Client: The target is very short patch repair endonuclease from Actinomycetota.

Target sequence: MRANRGRDTGPELQLRALLFEHGLRYRVSVRPISQLRRTADIVFPRARVAVFVDGCYWHGCPEHYRPSIKNSEFWATKIASNRLRDEDTNRALAAAGWTVVRCWEHEDPTVSAERVIDALDKSSS

Starting nanobody: QVQLVESGGGLVQAGGSLRLSCAASGALDSFDIVTWFRQAPGKEREFVAAVTMLTGVSTYLPSVKGRFTISRDNAKNTVYLQMSSLKPEDTAVYYCGGRDRGGDPDKGGPDYWGQGTQVTVSS

Modelled complex:
Amino acid sequence: MRANRGRDTGPELQLRALLFEHGLRYRVSVRPISQLRRTADIVFPRARVAVFVDGCYWHGCPEHYRPSIKNSEFWATKIASNRLRDEDTNRALAAAGWTVVRCWEHEDPTVSAERVIDALDKSSS
Amino acid sequence: QVQLVESGGGLVQAGGSLRLSCAASGALDSFDIVTWFRQAPGKEREFVAAVTMLTGVSTYLPSVKGRFTISRDNAKNTVYLQMSSLKPEDTAVYYCGGRDRGGDPDKGGPDYWGQGTQVTVSS
């Protein structure tokens, strides 16, 4: 059964729309570095900017993280692993000359877009 | 099929030290994260420490931070857990688990598990 596949109201899609309106061109859901098995949500290859839109629940958002949830061992392990993988990815991309922008899904997409644009301006100079 | 084998457990006095090993039957870099867990009798399994295979980032259960150190030796296909200042409450079966490098990052914990090694800390 297929429902609402053409309707895009998610935080990532809102961010992409704002960046597109600003005249920016990017790739979606690709590896910034083809040999590195780390996929970014939005990639600007020329500028070497990689953007991740992180889910609050799974990535340990300071505002929404609840360590006392049901099945606490499972959730603690998953969140610890996701935080670890995020830091690992940031380090690997930075070592290869990329700028990483991480945005929480709960953040205002306008603020997130401003952060992406700022990163692009700094890398183009 | 990749297998993980823990070793280095045993009986130790409180304040003592042990080094646990988690040896992979295949290349250790087939995992993106290796994690140590522990389980005491009658208790739920508990996350202890994890390390990434790519850049070596590590994280720890707060109660063991500063006492335990996780590390990797890619040449020996082994991850270590160096435990020091051991306390009786550290008594448990210790397991290592590996998260497949090609796996789904949203699935949570390890794809592969070892059989465990017993650590007993006496007072």

All structures and binding outcomes here are computed predictions, not measurements.

What do the binder mutations Ser58→His and Pro105→Arg do?

Consultant: They are predicted to strengthen binding, and this design becomes the baseline. In CDR3, Pro105 makes a backbone hydrogen bond to target Lys78. Arg105 instead forms salt bridges with target Asp41 and Asp54 and bonds to the Val53 backbone, probably outweighing repulsion from target Arg102. Binder position 58 only grazes the target either way.

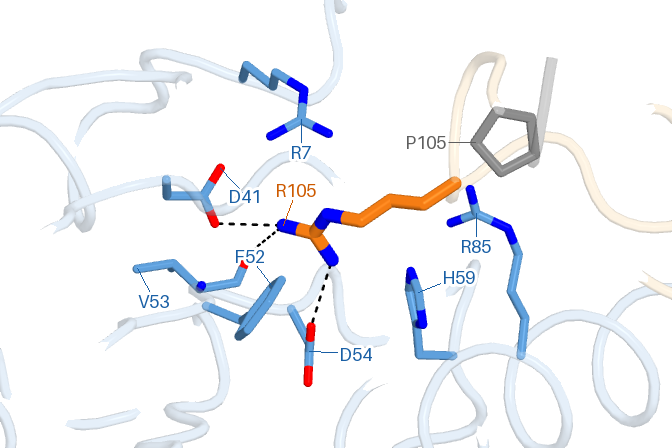
Pro105→Arg near target Asp41, Val53 and Asp54, with the old side chain gray, the new one orange and target residues blue. These views use one predicted model apiece and draw its polar contacts as dashes; the text goes by what most predictions agree on, which may be fewer bonds.

Client: What about His58→Thr, Arg99→Ile and Pro110→Phe?

Consultant: Predicted affinity decreases sharply. Binder Arg99 gives up hydrogen bonds to target Ser81 and Asn82, and binder Gly108 also loses Asn82, while the bulky Phe110 adds little contact. No single mutation can be blamed.

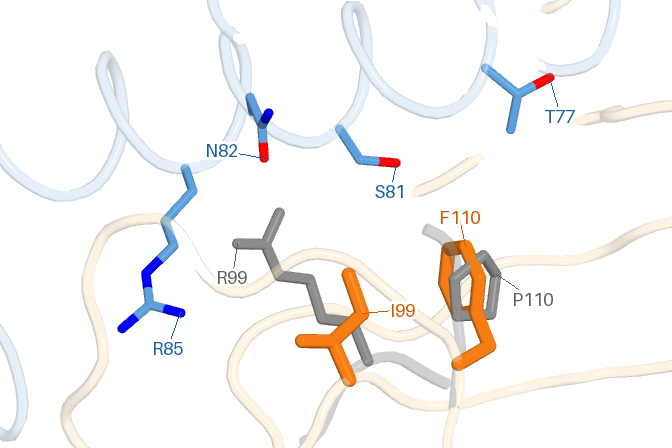
Arg99→Ile and Pro110→Phe near target Ser81 and Asn82.

Client: And Leu54→Val with Arg99→Lys?

Consultant: They are predicted to destabilize the complex greatly. Leu54 normally rests against target Ala92, and Arg99 bonds to target Ser81 and Asn82. Shorter side chains might not reach, but the variant cannot be placed reliably.

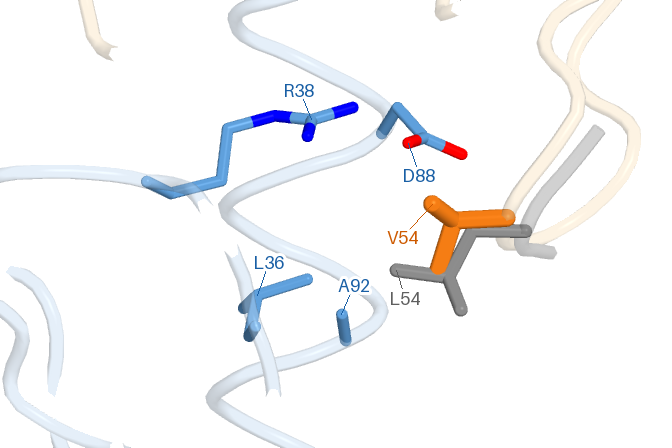
Leu54→Val near target Leu36 and Ala92.

Client: How do Asp32→Tyr and Val57→Ile fare?

Consultant: The predicted effect is negative. In CDR1, tyrosine lies against target Arg38 and Arg85 but cannot make aspartate's salt bridges to them, a likely cost. Ile57 keeps most of valine's packing but loses target Leu84.

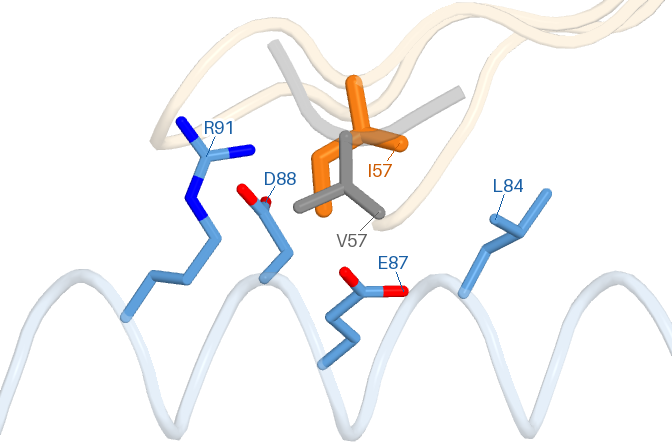
Val57→Ile near target Leu84, Glu87, Asp88 and Arg91.

Client: What about Leu54→Thr, Thr55→Asn and Lys107→Gln?

Consultant: This round is predicted to be strongly deleterious, with no dependable arrangement of the complex. In the baseline's CDR2, Thr55 bonds to target Asp88 and nestles against Arg91 and Ala92 on that helix. Disturbing this fit may matter more than changing the binder's peripheral Lys107.

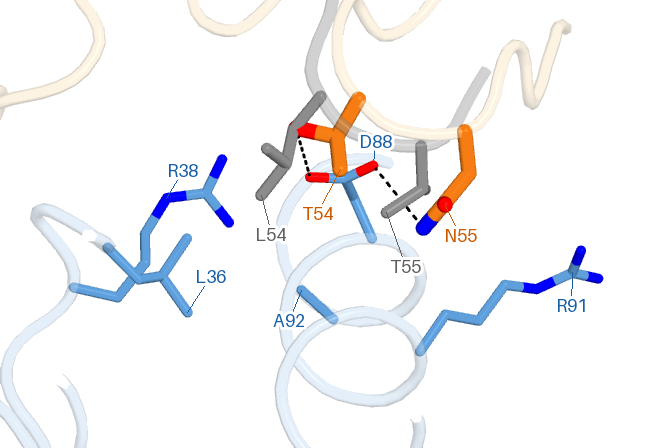
Thr55→Asn and Leu54→Thr near target Asp88, Arg91 and Ala92.

Client: And Arg101→Ala, Gly102→Ser and Gly103→Asp?

Consultant: Predicted affinity increases, and all three join the baseline. Where glycine offers almost no contact, Asp103 forms a salt bridge with target Arg31 and hydrogen bonds with target Thr39 and the Arg38 backbone. Ala101 removes a positive charge beside target Arg37, and Ser102 adds a backbone hydrogen bond to target Arg85. Together they seem to suit this basic patch.

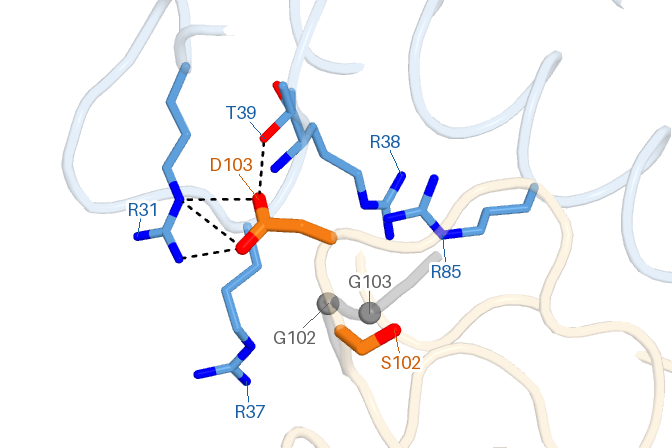
Gly103→Asp and Gly102→Ser near target Arg31, Arg38, Thr39 and Arg85.

Client: What do Thr52→Lys and Thr55→Trp do?

Consultant: They are predicted to weaken binding severely. Both threonines hydrogen-bond to target Asp88, and much larger residues may not fit against the helix. The variant's own contacts are too uncertain to describe.

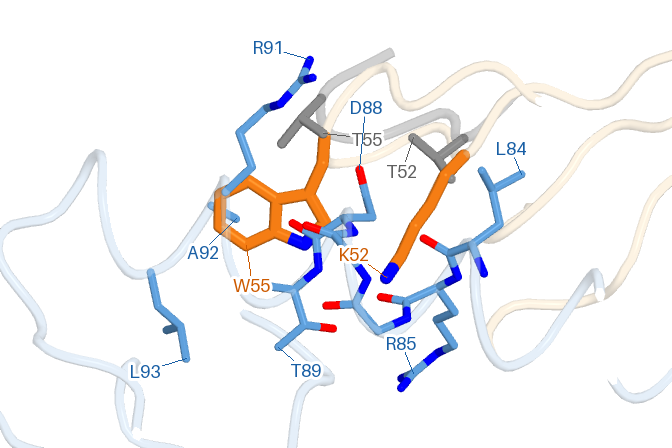
Thr55→Trp and Thr52→Lys, overlaid on the earlier design's pose, near target Leu84, Asp88 and Arg91.

Client: How about Asp32→Ala, Val51→Ile and Arg105→Leu?

Consultant: The predicted effect is strongly negative. Ala32 loses the salt bridges to target Arg38 and Arg85, Leu105 loses the one to target Asp41, and binder Asp103 parts from target Arg31. Lost charge pairing is a plausible cause, since binder position 51 hardly meets the target.

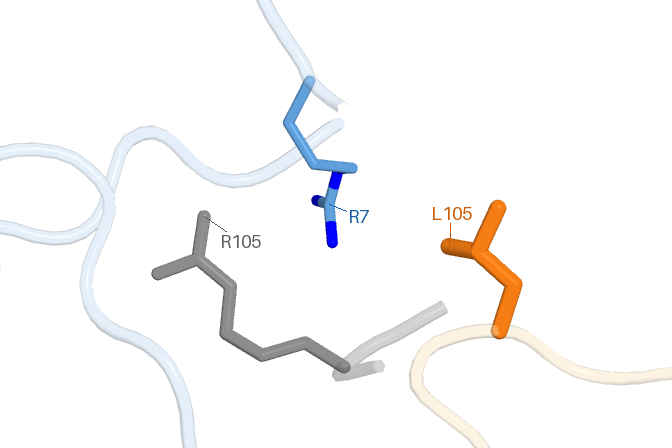
Arg105→Leu near target Arg7, with the old binder overlaid on the new pose.

Client: And Arg99→Ile, Asp100→Glu and Gly109→His?

Consultant: They are predicted to be neutral, so the baseline stays. Ile99 loses the bond to target Asn82, while His109 bonds to target Glu73 and leans on Phe74 and Thr77, perhaps compensating. Glu100 has no stable partner. Binder Arg99 thus appears replaceable in some settings.

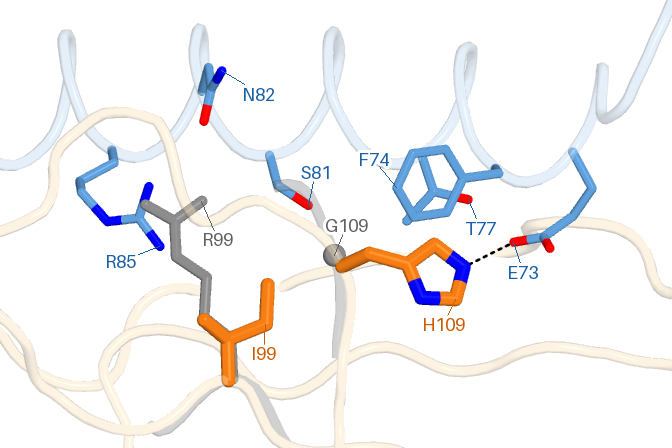
Gly109→His and Arg99→Ile near target Glu73, Phe74, Thr77 and Asn82.

Client: What about Leu54→Tyr with Thr55→Glu?

Consultant: Predicted affinity decreases. Tyr54 keeps target Leu36 but loses Ala92. Glu55 retains its packing but drops the side-chain bond to target Asp88 and the backbone bond to target Arg91. An acid beside Asp88 may also be repelled.

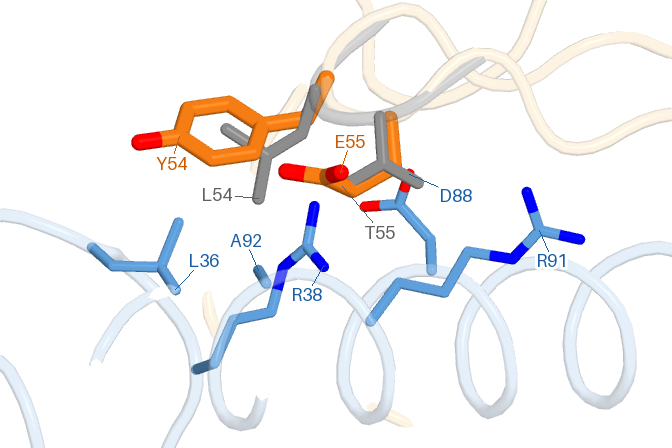
Thr55→Glu and Leu54→Tyr near target Leu36, Asp88 and Arg91.

Client: How do Asp29→Ser, Asp32→Glu and Gly109→His fare?

Consultant: Predicted affinity is about unchanged, and none is kept. Glu32 preserves the salt bridges to target Arg38 and Arg85, suggesting that charge matters more than length here. Neither Ser29 nor, this time, His109 holds a lasting contact.

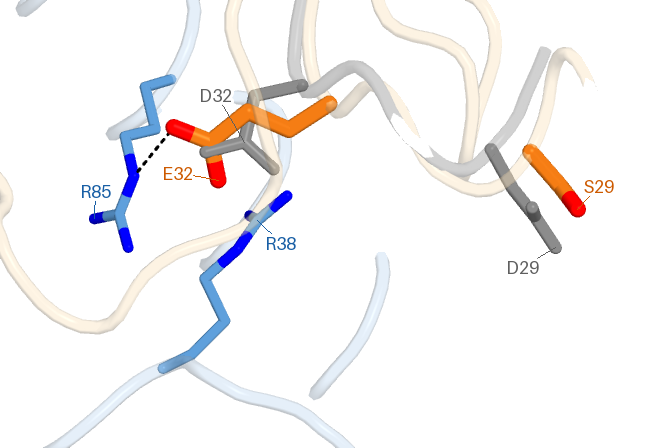
Asp32→Glu and Asp29→Ser with target Arg38 and Arg85.

Client: And Asp32→Gly, Ser102→Thr and Asp103→Glu?

Consultant: They are predicted to destabilize the complex. Gly32 forfeits its salt bridges, and Thr102 trades the bond to target Arg85 for contact with Arg37. Glu103 pairs with target Arg85 instead of Arg31 and Thr39, so the longer acid may fit aspartate's niche poorly.

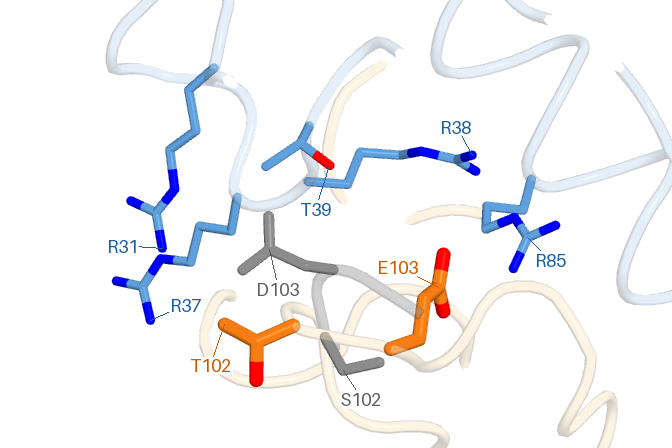
Asp103→Glu and Ser102→Thr near target Arg31, Arg37, Thr39 and Arg85.

Client: What do Asp29→Arg, Val57→Ala and Asp103→Leu do?

Consultant: They are predicted to be deleterious. Leu103 still touches target Arg37 but cannot supply aspartate's salt bridge or hydrogen bonds. The smaller Ala57 loses target Leu84 and Asp88, and Arg29 finds no regular partner. Both the polar and packing losses could contribute.

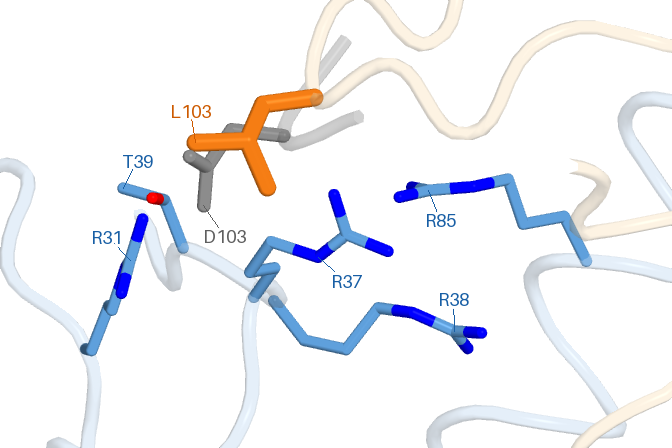
Asp103→Leu near target Arg31, Arg37 and Thr39.

Client: How about Thr55→Arg, Gly56→Val and Asp104→Asn?

Consultant: Predicted affinity decreases steeply, and no trustworthy binding geometry emerges. Binder Gly56 and Asp104 only skim the target, whereas Thr55 bonds to target Asp88 and Arg91. Added bulk in CDR2 may crowd that helix.

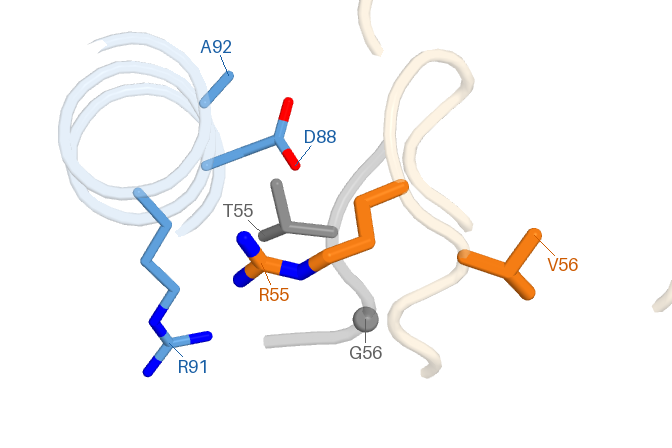
Thr55→Arg and Gly56→Val near target Asp88, Arg91 and Ala92.

Client: And Gly56→Ala, Arg105→Gly and Gly109→Asn?

Consultant: This round is predicted to weaken binding. Gly105 makes a backbone bond to target Arg85 but abandons Asp41, Phe52 and Val53. Salt bridges to target Arg31 and Arg38 also disappear. Asn109 gains packing against target Phe74 and Lys78, apparently too little to compensate, and Ala56 stays marginal.

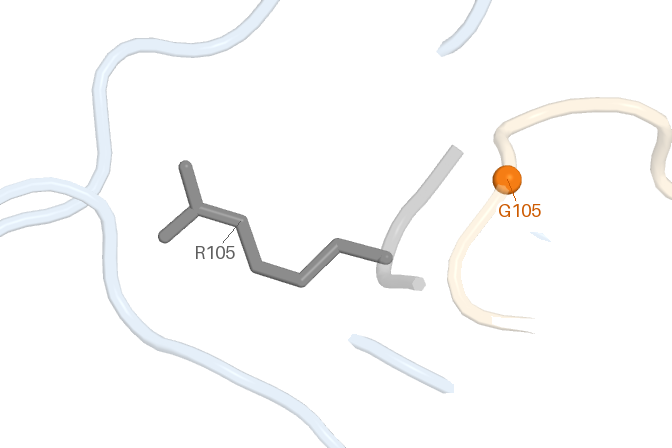
Arg105→Gly, with the old binder overlaid on the new pose and no target residue close enough to draw.

Client: What about Val51→Pro, Asp106→His and Gly108→Tyr?

Consultant: The predicted effect is very negative, and the binder's placement becomes uncertain. In the baseline, Asp106 contacts target Trp58 and bonds to His59, while Gly108 makes a backbone bond to target Asn82. Larger rings could disrupt these, or proline could distort CDR2.

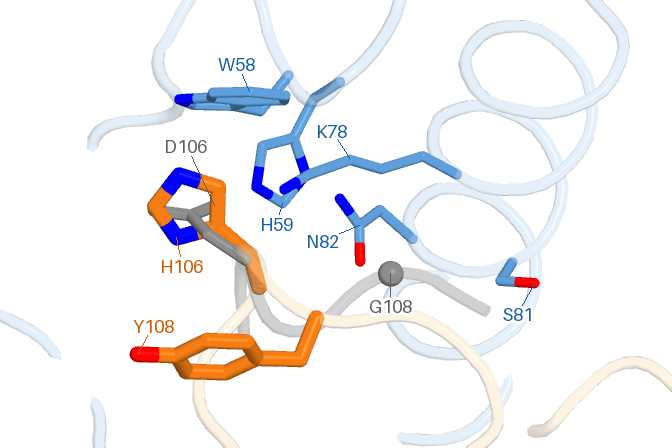
Asp106→His and Gly108→Tyr, overlaid on the earlier design's pose, near target Trp58, His59 and Asn82.

Client: And Ile33→Val with Arg99→Gly?

Consultant: They are predicted to destabilize the complex greatly. Val33 scarcely reaches target Ser81 and Leu84, which isoleucine covers, and Gly99 loses the bond to target Asn82. Binder Asp103 also sheds its hydrogen bonds, perhaps because glycine loosens CDR3.

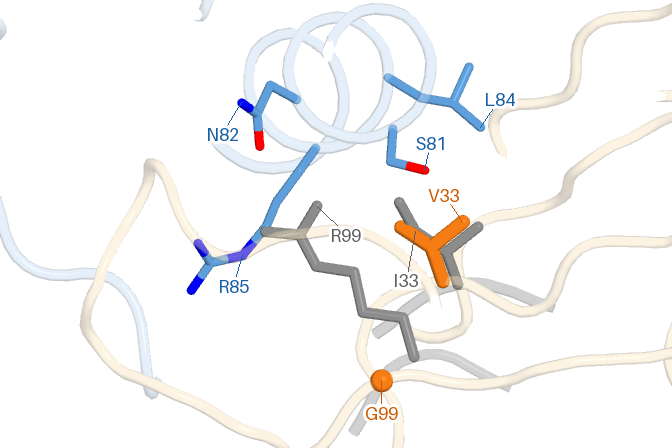
Ile33→Val and Arg99→Gly near target Ser81, Asn82 and Leu84.

Client: Which design is best overall?

Consultant: It is the baseline from the sixth round, carrying Ser58→His, Arg101→Ala, Gly102→Ser, Gly103→Asp and Pro105→Arg. Its predicted binding is far stronger than the starting nanobody's, with moderate confidence in the modelled interface.

Final sequence: QVQLVESGGGLVQAGGSLRLSCAASGALDSFDIVTWFRQAPGKEREFVAAVTMLTGVHTYLPSVKGRFTISRDNAKNTVYLQMSSLKPEDTAVYYCGGRDASDDRDKGGPDYWGQGTQVTVSS

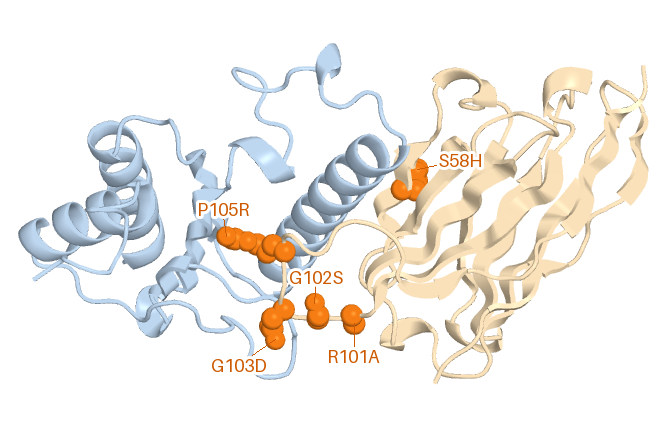
The final complex, with the target pale blue, the binder pale orange and side chains that differ from the start as orange spheres.

Client: What does this target want from a binder?

Consultant: The predictions favor matched charges: binder Arg105 facing target Asp41, binder Asp103 facing target Arg31 and Thr39, and either acid at binder position 32 facing target Arg38 and Arg85. A small neutral residue at binder position 101 seems to suit target Arg37.

Along the target helix from Ser81 to Ala92, they favor hydrophobic packing by binder Ile33, Leu54 and Val57, with the compact hydroxyl-bearing Thr52 and Thr55 bonding to target Asp88.

They disfavor bulky or charged replacements for those threonines, smaller packing residues, and loss of the charge pairs. Because every round combines mutations, each single-position preference remains an inference.